# A minibinder against a Bacillota universal stress protein

Target, a universal stress protein from a Bacillota bacterium: MGMKLKALLYSDGSERSFSAALYAAGLMRTFPGMELTLISFIDVPRGPLGLTRDEEEASAKVLSEVTREIVQETKKIFDERHMRIGAVVGRPEASTVAATITKFARDGNYNLIIMGTKGPTDLRALVAGSLAHAVLHAAHCPVLLVKKLPAEILESLGEQP

Starting minibinder: DEFKEIAKIILKHLRSIKKVKVVEDYELDYDINALLIDAAINENGEEVLEYLVFVKKDGKYKVYKAEKKVK

A model of the two together, with the target as the first chain:
């Protein structure tokens, strides 16, 4: 009868992204049937970079491995909790990381985007050009922004009253 | 409205909110719907999760502030 959450979790490997992942795990514990896909992208400059083809290829290979490591480390949060999630290591399919995130969410019919933020508590004070600001502007669905949280607080999430 | 349903799901999760302060007429520079989560210490010195929920209602954004105790 109720709507099921289909959430897209973006991680860039930062502590705030780790907090967002832990919060998402808490939501999955609270809401049976919630779907979660973990995704990370490497922002590789394209076009006139002054790089040779070999240099561009080598850079992409290194960045792909870093992105894969970010996804694997973040996925461990869910594996350790015996939670099944999707995991995608991607490269930007649009002009910006924010556009890639929001396009992926739209194309996959996700109804929630979860990500970390450094931004101030007042959303009016978000800096133009920040990733969080750009995602908020372009998203078709709600965005859950999570600031860096103490691990003790995160570990107690998901308990029901 | 899909946002309204998602917000209901998240707010249902926050049902143990004991001190809810409604902050009305909160304007944003852009048309978005968001939930922001941060850690805070409340007036009793307790660690809590602090939530700001931005909900469009009657053509205006309303901001709900809530907290949830953690252990």
């Amino acid at each position: 009868m109720g709507m099921k959450l289909k959430a897209l979790l973006y991680s860039d490997g930062s502590e705030r992204s780790f907090s967002a992942a832990l919060y998402a795990a808490g939501l999955m514990r609270t809401f049976p049937g919630m779907e979660l896909t973990l995704i990370s992208f490497i922002d590789v400059p394209r076009g006139p970079l002054g790089l040779t083809r070999d240099e561009e290829e080598a850079s992409a290979k290194v960045l792909s491995e870093v992105t894969r490591e970010i996804v694997q480390e973040t996925k461990k949060i869910f594996d350790e909790r015996h939670m099944r999630i999707g995991a995608v290591v991607g490269r930007p399919e649009a002009s910006t990381v924010a556009a890639t995130i929001t396009k992926f969410a739209r194309d996959g019919n996700y109804n929630l985007i979860i990500m970390g933020t450094k931004g101030p508590t007042d959303l009016r004070a978000l800096v133009a050009g920040s990733l969080a600001h750009a995602v908020l502007h372009a998203a078709h669905c709600p965005v859950l922004l999570v600031k860096k949280l103490p691990a003790e607080i995160l570990e107690s999430l998901g308990e029901q009253p | 409205d899909e946002f309204k349903e998602i917000a209901k799901i998240i707010l249902k999760h926050l049902r143990s909110i004991k001190k809810v302060k409604v902050v009305e007429d909160y304007e944003l520079d852009y048309d978005i719907n968001a939930l922001l989560i941060d850690a805070a210490i409340n007036e009793n010195g307790e660690e809590v999760l602090e939530y700001l929920v931005f909900v469009k209602k009657d053509g205006k954004y309303k901001v709900y502030k809530a907290e949830k105790k953690v252990k």

The binder's second strand pairs with a target strand, Leu35 and Ile37 making backbone hydrogen bonds to target Val143, Leu145 and Lys147. The binder's helix lies against target Met3, Leu5, Leu27 and Phe31, while its third strand reaches target Tyr23, Leu123 and Ile153.

All structures and changes in binding here come from computation, not experiment. Each design is built from and compared with the reference, the best design so far.

## The strand pairing and its flanks

Leu35Tyr + Phe54Leu lowers predicted affinity. In the reference, binder Leu35 rests on target Leu144, and binder Phe54 on target Leu123. The design cannot be placed reliably on the target, so crowding by tyrosine and poorer coverage by leucine are only possible explanations.

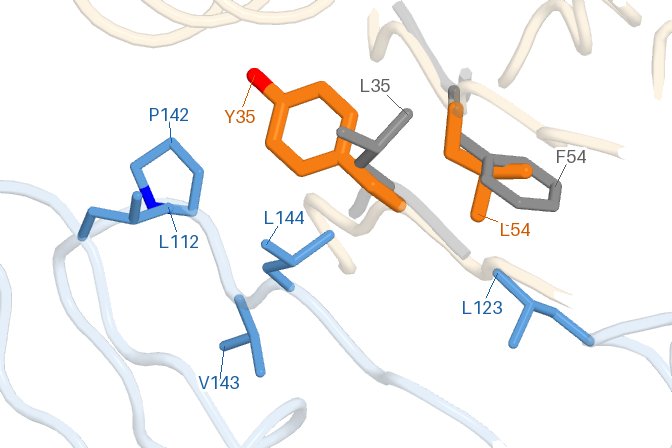
Leu35Tyr + Phe54Leu near target Leu123, Val143 and Leu144, with old side chains gray, new ones orange and target residues blue. Dashes in these pictures mark polar contacts in a single prediction; the text goes by what most predictions agree on, which may be fewer bonds.

With Glu27Phe + Asn33Thr, predicted affinity is about the same. Binder Glu27 only grazes target Arg124, and phenylalanine finds no lasting partner. Threonine keeps asparagine's backbone hydrogen bond to target Val143, an interaction that needs no particular side chain.

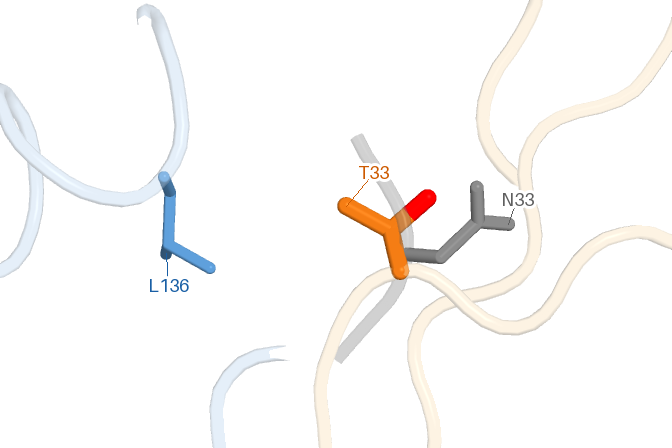
Asn33Thr beside target Leu136.

Leu49Pro + Tyr51Gln also leaves predicted affinity little changed. Proline keeps target Ile153 but loses Leu149, while glutamine meets target Thr121 in place of Tyr23. The binder shifts and its His13 picks up target Tyr23 and Gly26, which may offset the losses.

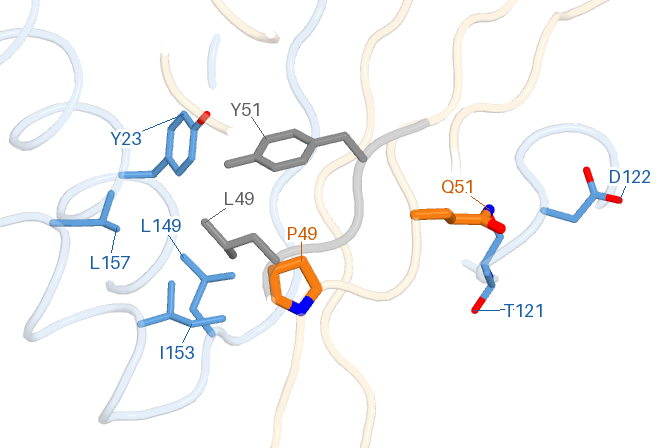
Leu49Pro + Tyr51Gln among target Tyr23, Thr121, Leu149 and Ile153.

Predicted affinity holds roughly level with Phe3Val + Ile9Pro, both in the binder's helix. Valine gives up target Pro142, and proline retains target Phe31 but not Leu5. New contacts elsewhere, including a hydrogen bond from binder Asp29 to target His137, may compensate.

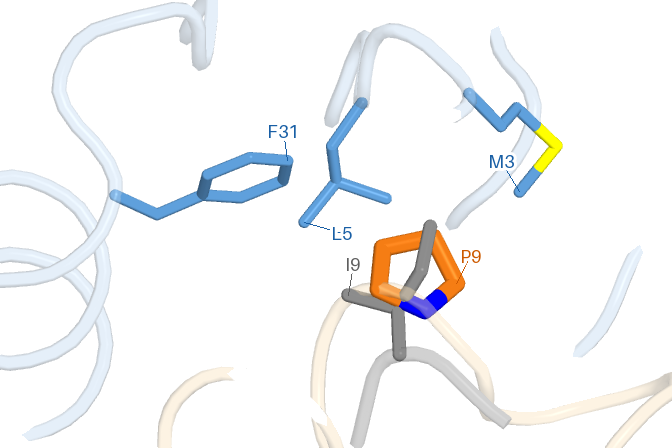
Ile9Pro beside target Met3, Leu5 and Phe31.

For Tyr26Phe + Asp38Leu, predicted affinity is lower. Binder Tyr26 hydrogen-bonds to target Asp122, and binder Asp38 forms a salt bridge with target Lys147. The substitutions remove both hydroxyl and charge. No dependable binding mode emerges, and either loss could be responsible.

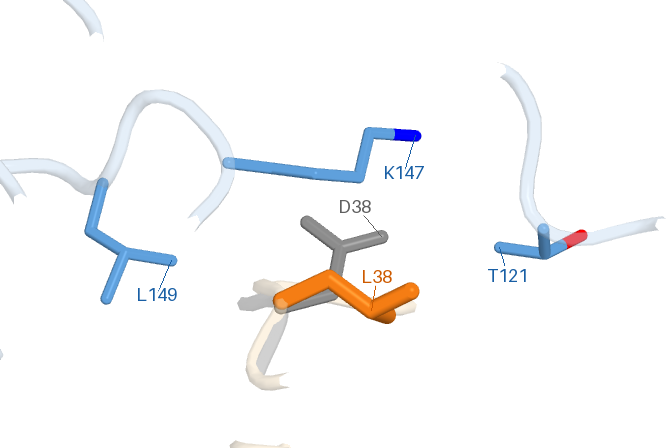
Asp38Leu near target Thr121, Lys147 and Leu149.

Ile6Met + Ile37Tyr gives lower predicted affinity and an uncertain placement. Binder Ile6 sits among target Met3, Leu5, Asn111 and Pro142, while binder Ile37 touches target Tyr23 and Leu144 from the paired strand. These spaces may suit compact, branched side chains better than longer ones.

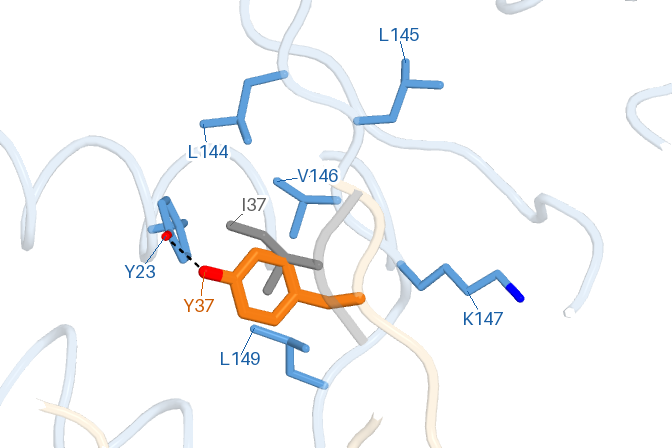
Ile37Tyr beside target Tyr23 and the strand from Leu144 to Lys147.

## The surface around target Leu123, Leu136 and Leu145

Tyr30Glu + Leu52His makes little difference to predicted affinity. In a binder loop, Tyr30 touches target His133 and hydrogen-bonds to the backbone of target Leu123. Glutamate does neither, so these contacts appear dispensable here. Histidine preserves leucine's contact with target Thr121.

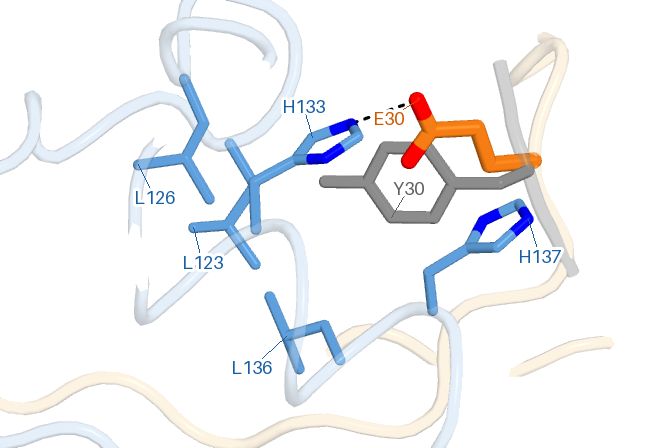
Tyr30Glu near target Leu123, His133 and His137.

With Tyr26Ile + Ala34Phe, predicted affinity is far higher, and this design becomes the reference. On the binder's second strand, Ala34 only brushes target Leu123, Leu136 and Val143, whereas phenylalanine settles against target Leu126, Leu136 and Val143. The ring plausibly fills a hydrophobic space that a methyl group leaves open.

On the first strand, isoleucine trades the hydrogen bond to target Asp122 for contact with Leu123. The intervening binder loop also gains hydrogen bonds to target His133 and His137. The improvement cannot be assigned to either substitution alone.

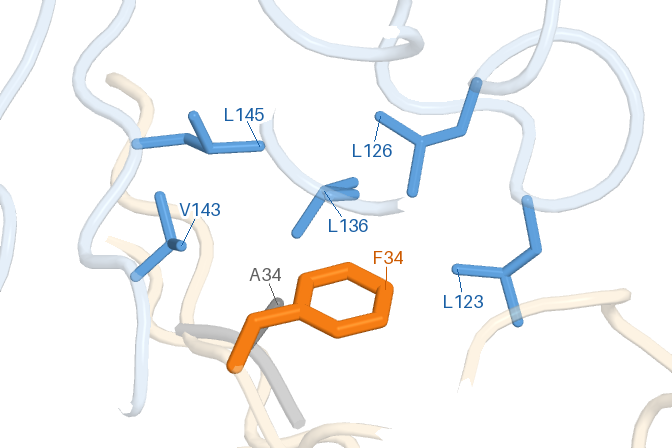
Ala34Phe among target Leu123, Leu126, Leu136 and Val143.

Leu36Ile + Asp38Pro sharply lowers predicted affinity, leaving no trustworthy model of the complex. Binder Leu36 lies against target Leu145 and Lys147, and isoleucine alters its branching. Proline removes the charge that pairs with target Lys147 and may also distort the binder's strand.

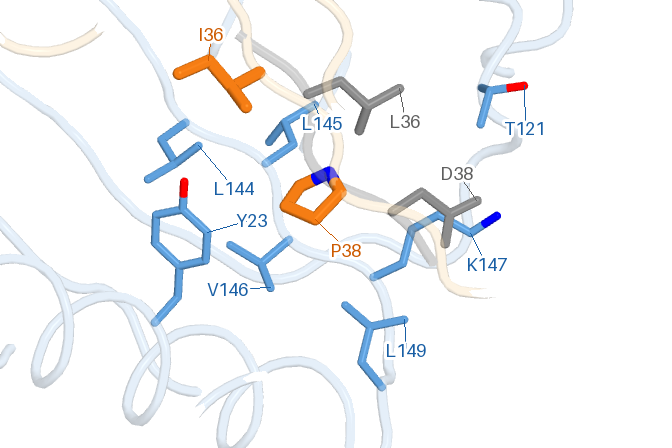
Leu36Ile + Asp38Pro along target Leu145, Val146 and Lys147.

Predicted affinity is also far lower for Leu36His + Val63Ser. Histidine still touches target Leu145 and Lys147, but is more polar than leucine. On the fourth strand, serine loses valine's contact with target Leu123, and binder Phe34 parts from target Leu126. Poorer hydrophobic burial is a likely cause.

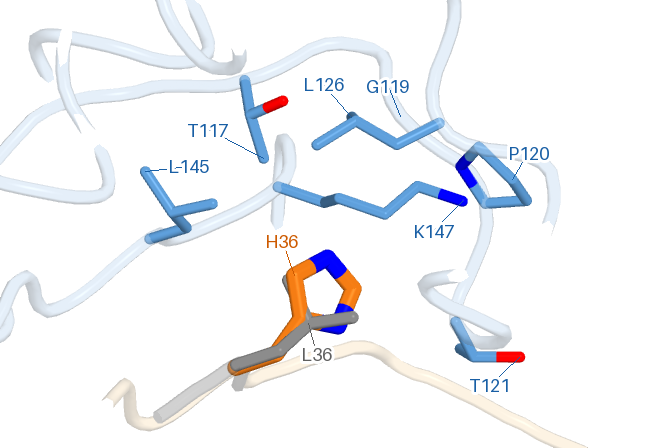
Leu36His near target Leu126, Leu145 and Lys147.

## The helix facing target Tyr23 and Leu27

Ile10Thr + Leu52Arg has about the same predicted affinity as the reference. Binder position 10 exchanges contact with target Leu144 for a backbone hydrogen bond to target Tyr23. Arginine bonds to the backbone of target Thr121, where leucine only skimmed Leu123. Polar gains may balance lost packing.

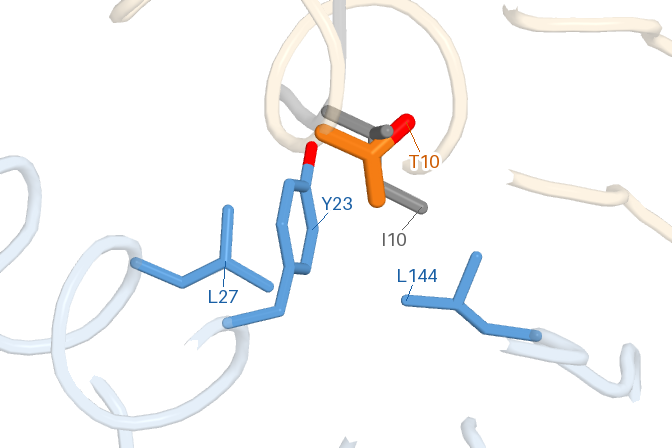
Ile10Thr beside target Tyr23, Leu27 and Leu144.

His13Gln + Leu14Glu raises predicted affinity, and both substitutions pass into the new reference. At the end of the binder's helix, glutamine keeps target Leu27 but gives up histidine's contact with Tyr23 and its hydrogen bonds to Thr30 and Gln160. Neither residue at binder position 14 engages the target steadily.

These local contacts do not explain the gain. The helix may seat better, since binder Ile9 now reaches target Leu5 and binder Ile10 reaches target Tyr23.

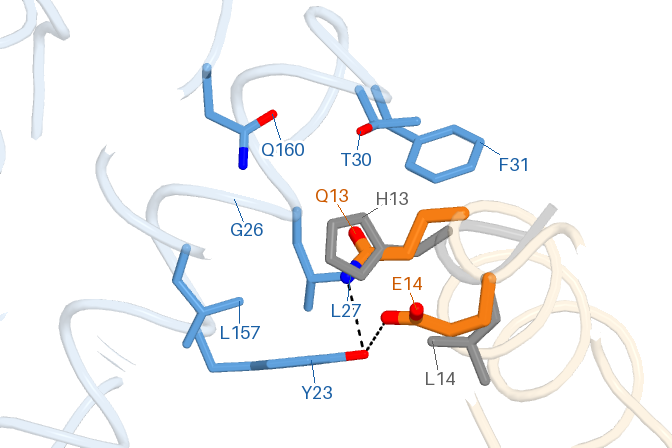
His13Gln + Leu14Glu near target Tyr23, Leu27, Thr30 and Gln160.

Ile10Leu + Ala39Pro has lower predicted affinity. Leucine keeps target Tyr23 and Leu27 but misses Leu144, while proline touches target Pro150 as alanine does. Other binder contacts with target Leu5, Leu149 and Ile153 disappear, suggesting a loosening that extends beyond either substitution.

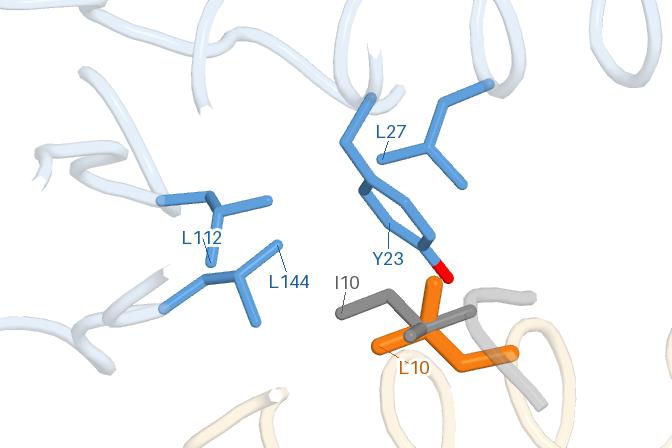
Ile10Leu among target Tyr23, Leu27, Leu112 and Leu144.

## Target Lys147 and the interface rim

Predicted affinity falls steeply with Asp38Gly + Tyr51Ala, and the binder's position becomes uncertain. Glycine cannot form the salt bridge to target Lys147, and alanine lacks the ring and hydroxyl that meet target Tyr23. An earlier design tolerates Tyr51Gln, which points tentatively to the loss of binder Asp38.

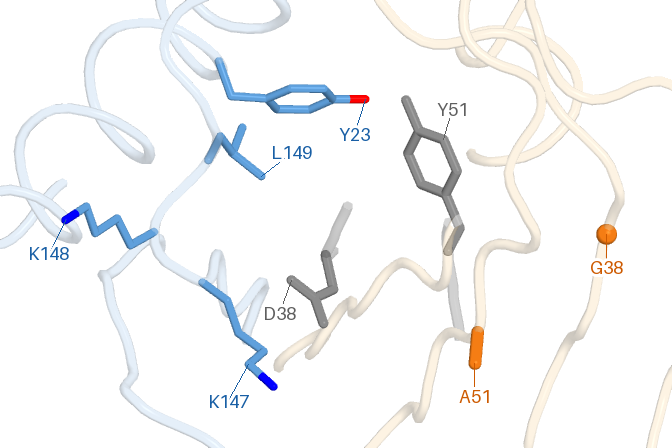
Asp38Gly + Tyr51Ala, overlaid on the reference's pose, near target Tyr23 and Lys147.

Glu14Leu + Glu47Leu leaves predicted affinity essentially unchanged. Binder Leu47 removes a like charge near target Glu152 and touches target Pro150, Glu152 and Ile153, with no net benefit. The restored binder Leu14 again has no steady partner. This hints that Gln13 matters more in the earlier gain, although the present substitutions could cancel each other.

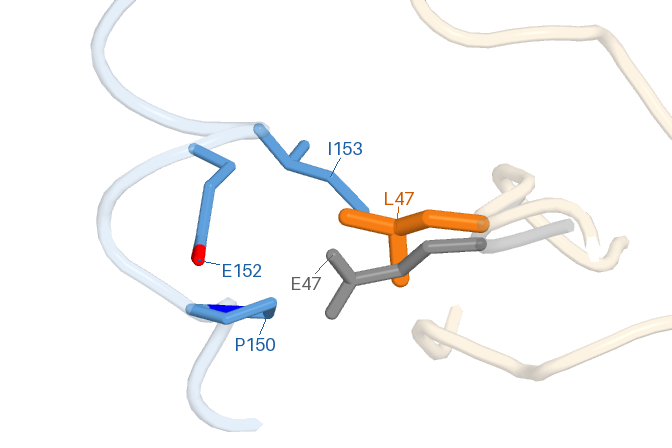
Glu47Leu beside target Pro150, Glu152 and Ile153.

For Asp29Gln + Asp38Glu, predicted affinity is far lower and no reliable complex results. Binder Asp29 has only a glancing contact with target His137. Glutamate keeps the charge of binder Asp38 but adds a methylene, so the bridge to target Lys147 may depend on reach as well as charge. An effect of glutamine on the binder's loop is also possible.

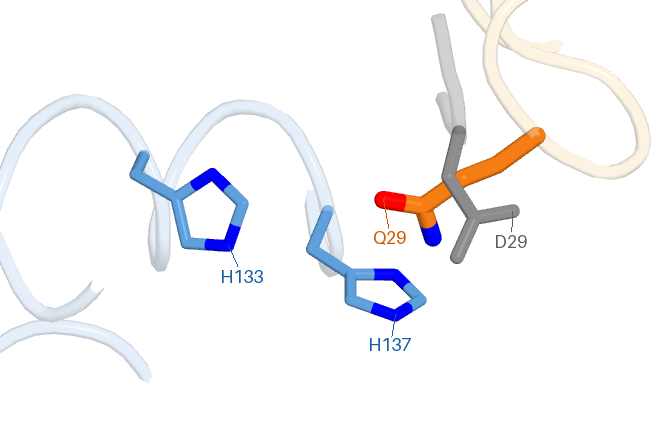
Asp29Gln, overlaid on the reference's pose, near target His133 and His137.

Ile32Asp + Asp38Thr yields much lower predicted affinity, again without a credible placement. Binder Ile32 nestles against target Ala139, His140, Cys141 and Val143, where burying aspartate's charge would probably be costly. Threonine, meanwhile, offers target Lys147 no countercharge.

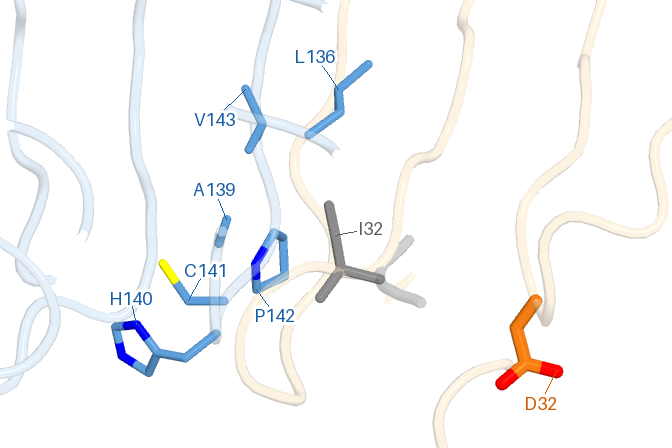
Ile32Asp, overlaid on the reference's pose, among target Ala139, His140, Cys141 and Val143.

## The interface as a whole

The best design carries His13Gln + Leu14Glu + Tyr26Ile + Ala34Phe, and its predicted affinity is far higher than the starting design's.

Final sequence: DEFKEIAKIILKQERSIKKVKVVEDIELDYDINFLLIDAAINENGEEVLEYLVFVKKDGKYKVYKAEKKVK

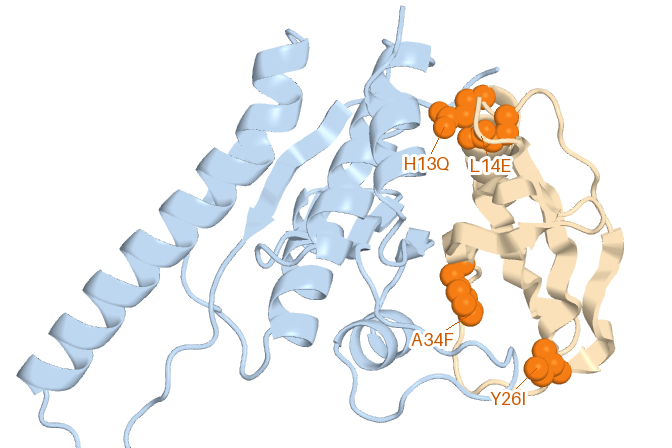
The final complex, with the target pale blue, the binder pale orange and side chains that differ from the start as orange spheres.

The predictions favor a binder strand paired with target Val143 to Lys147 and lined with hydrophobic side chains: Leu35, Leu36 and Ile37, with Ile32 in the preceding loop. They favor aromatic Phe34 against target Leu126 and Leu136, together with aliphatic Ile26 against target Leu123. In the binder's helix, the preferred arrangement has isoleucines at 6 and 10, followed by Gln13 and Glu14.

Opposite target Lys147, the predictions favor aspartate at binder position 38. Every design replacing it fares worse, even with glutamate, although each also carries a second substitution.

Other changes to avoid, likewise inferred from pairs, are tyrosine at binder position 35 or 37 and polar residues at 32, 36 or 63. Binder positions 27, 33, 47 and 52 appear more forgiving, accepting the substitutions tried with little change in predicted affinity.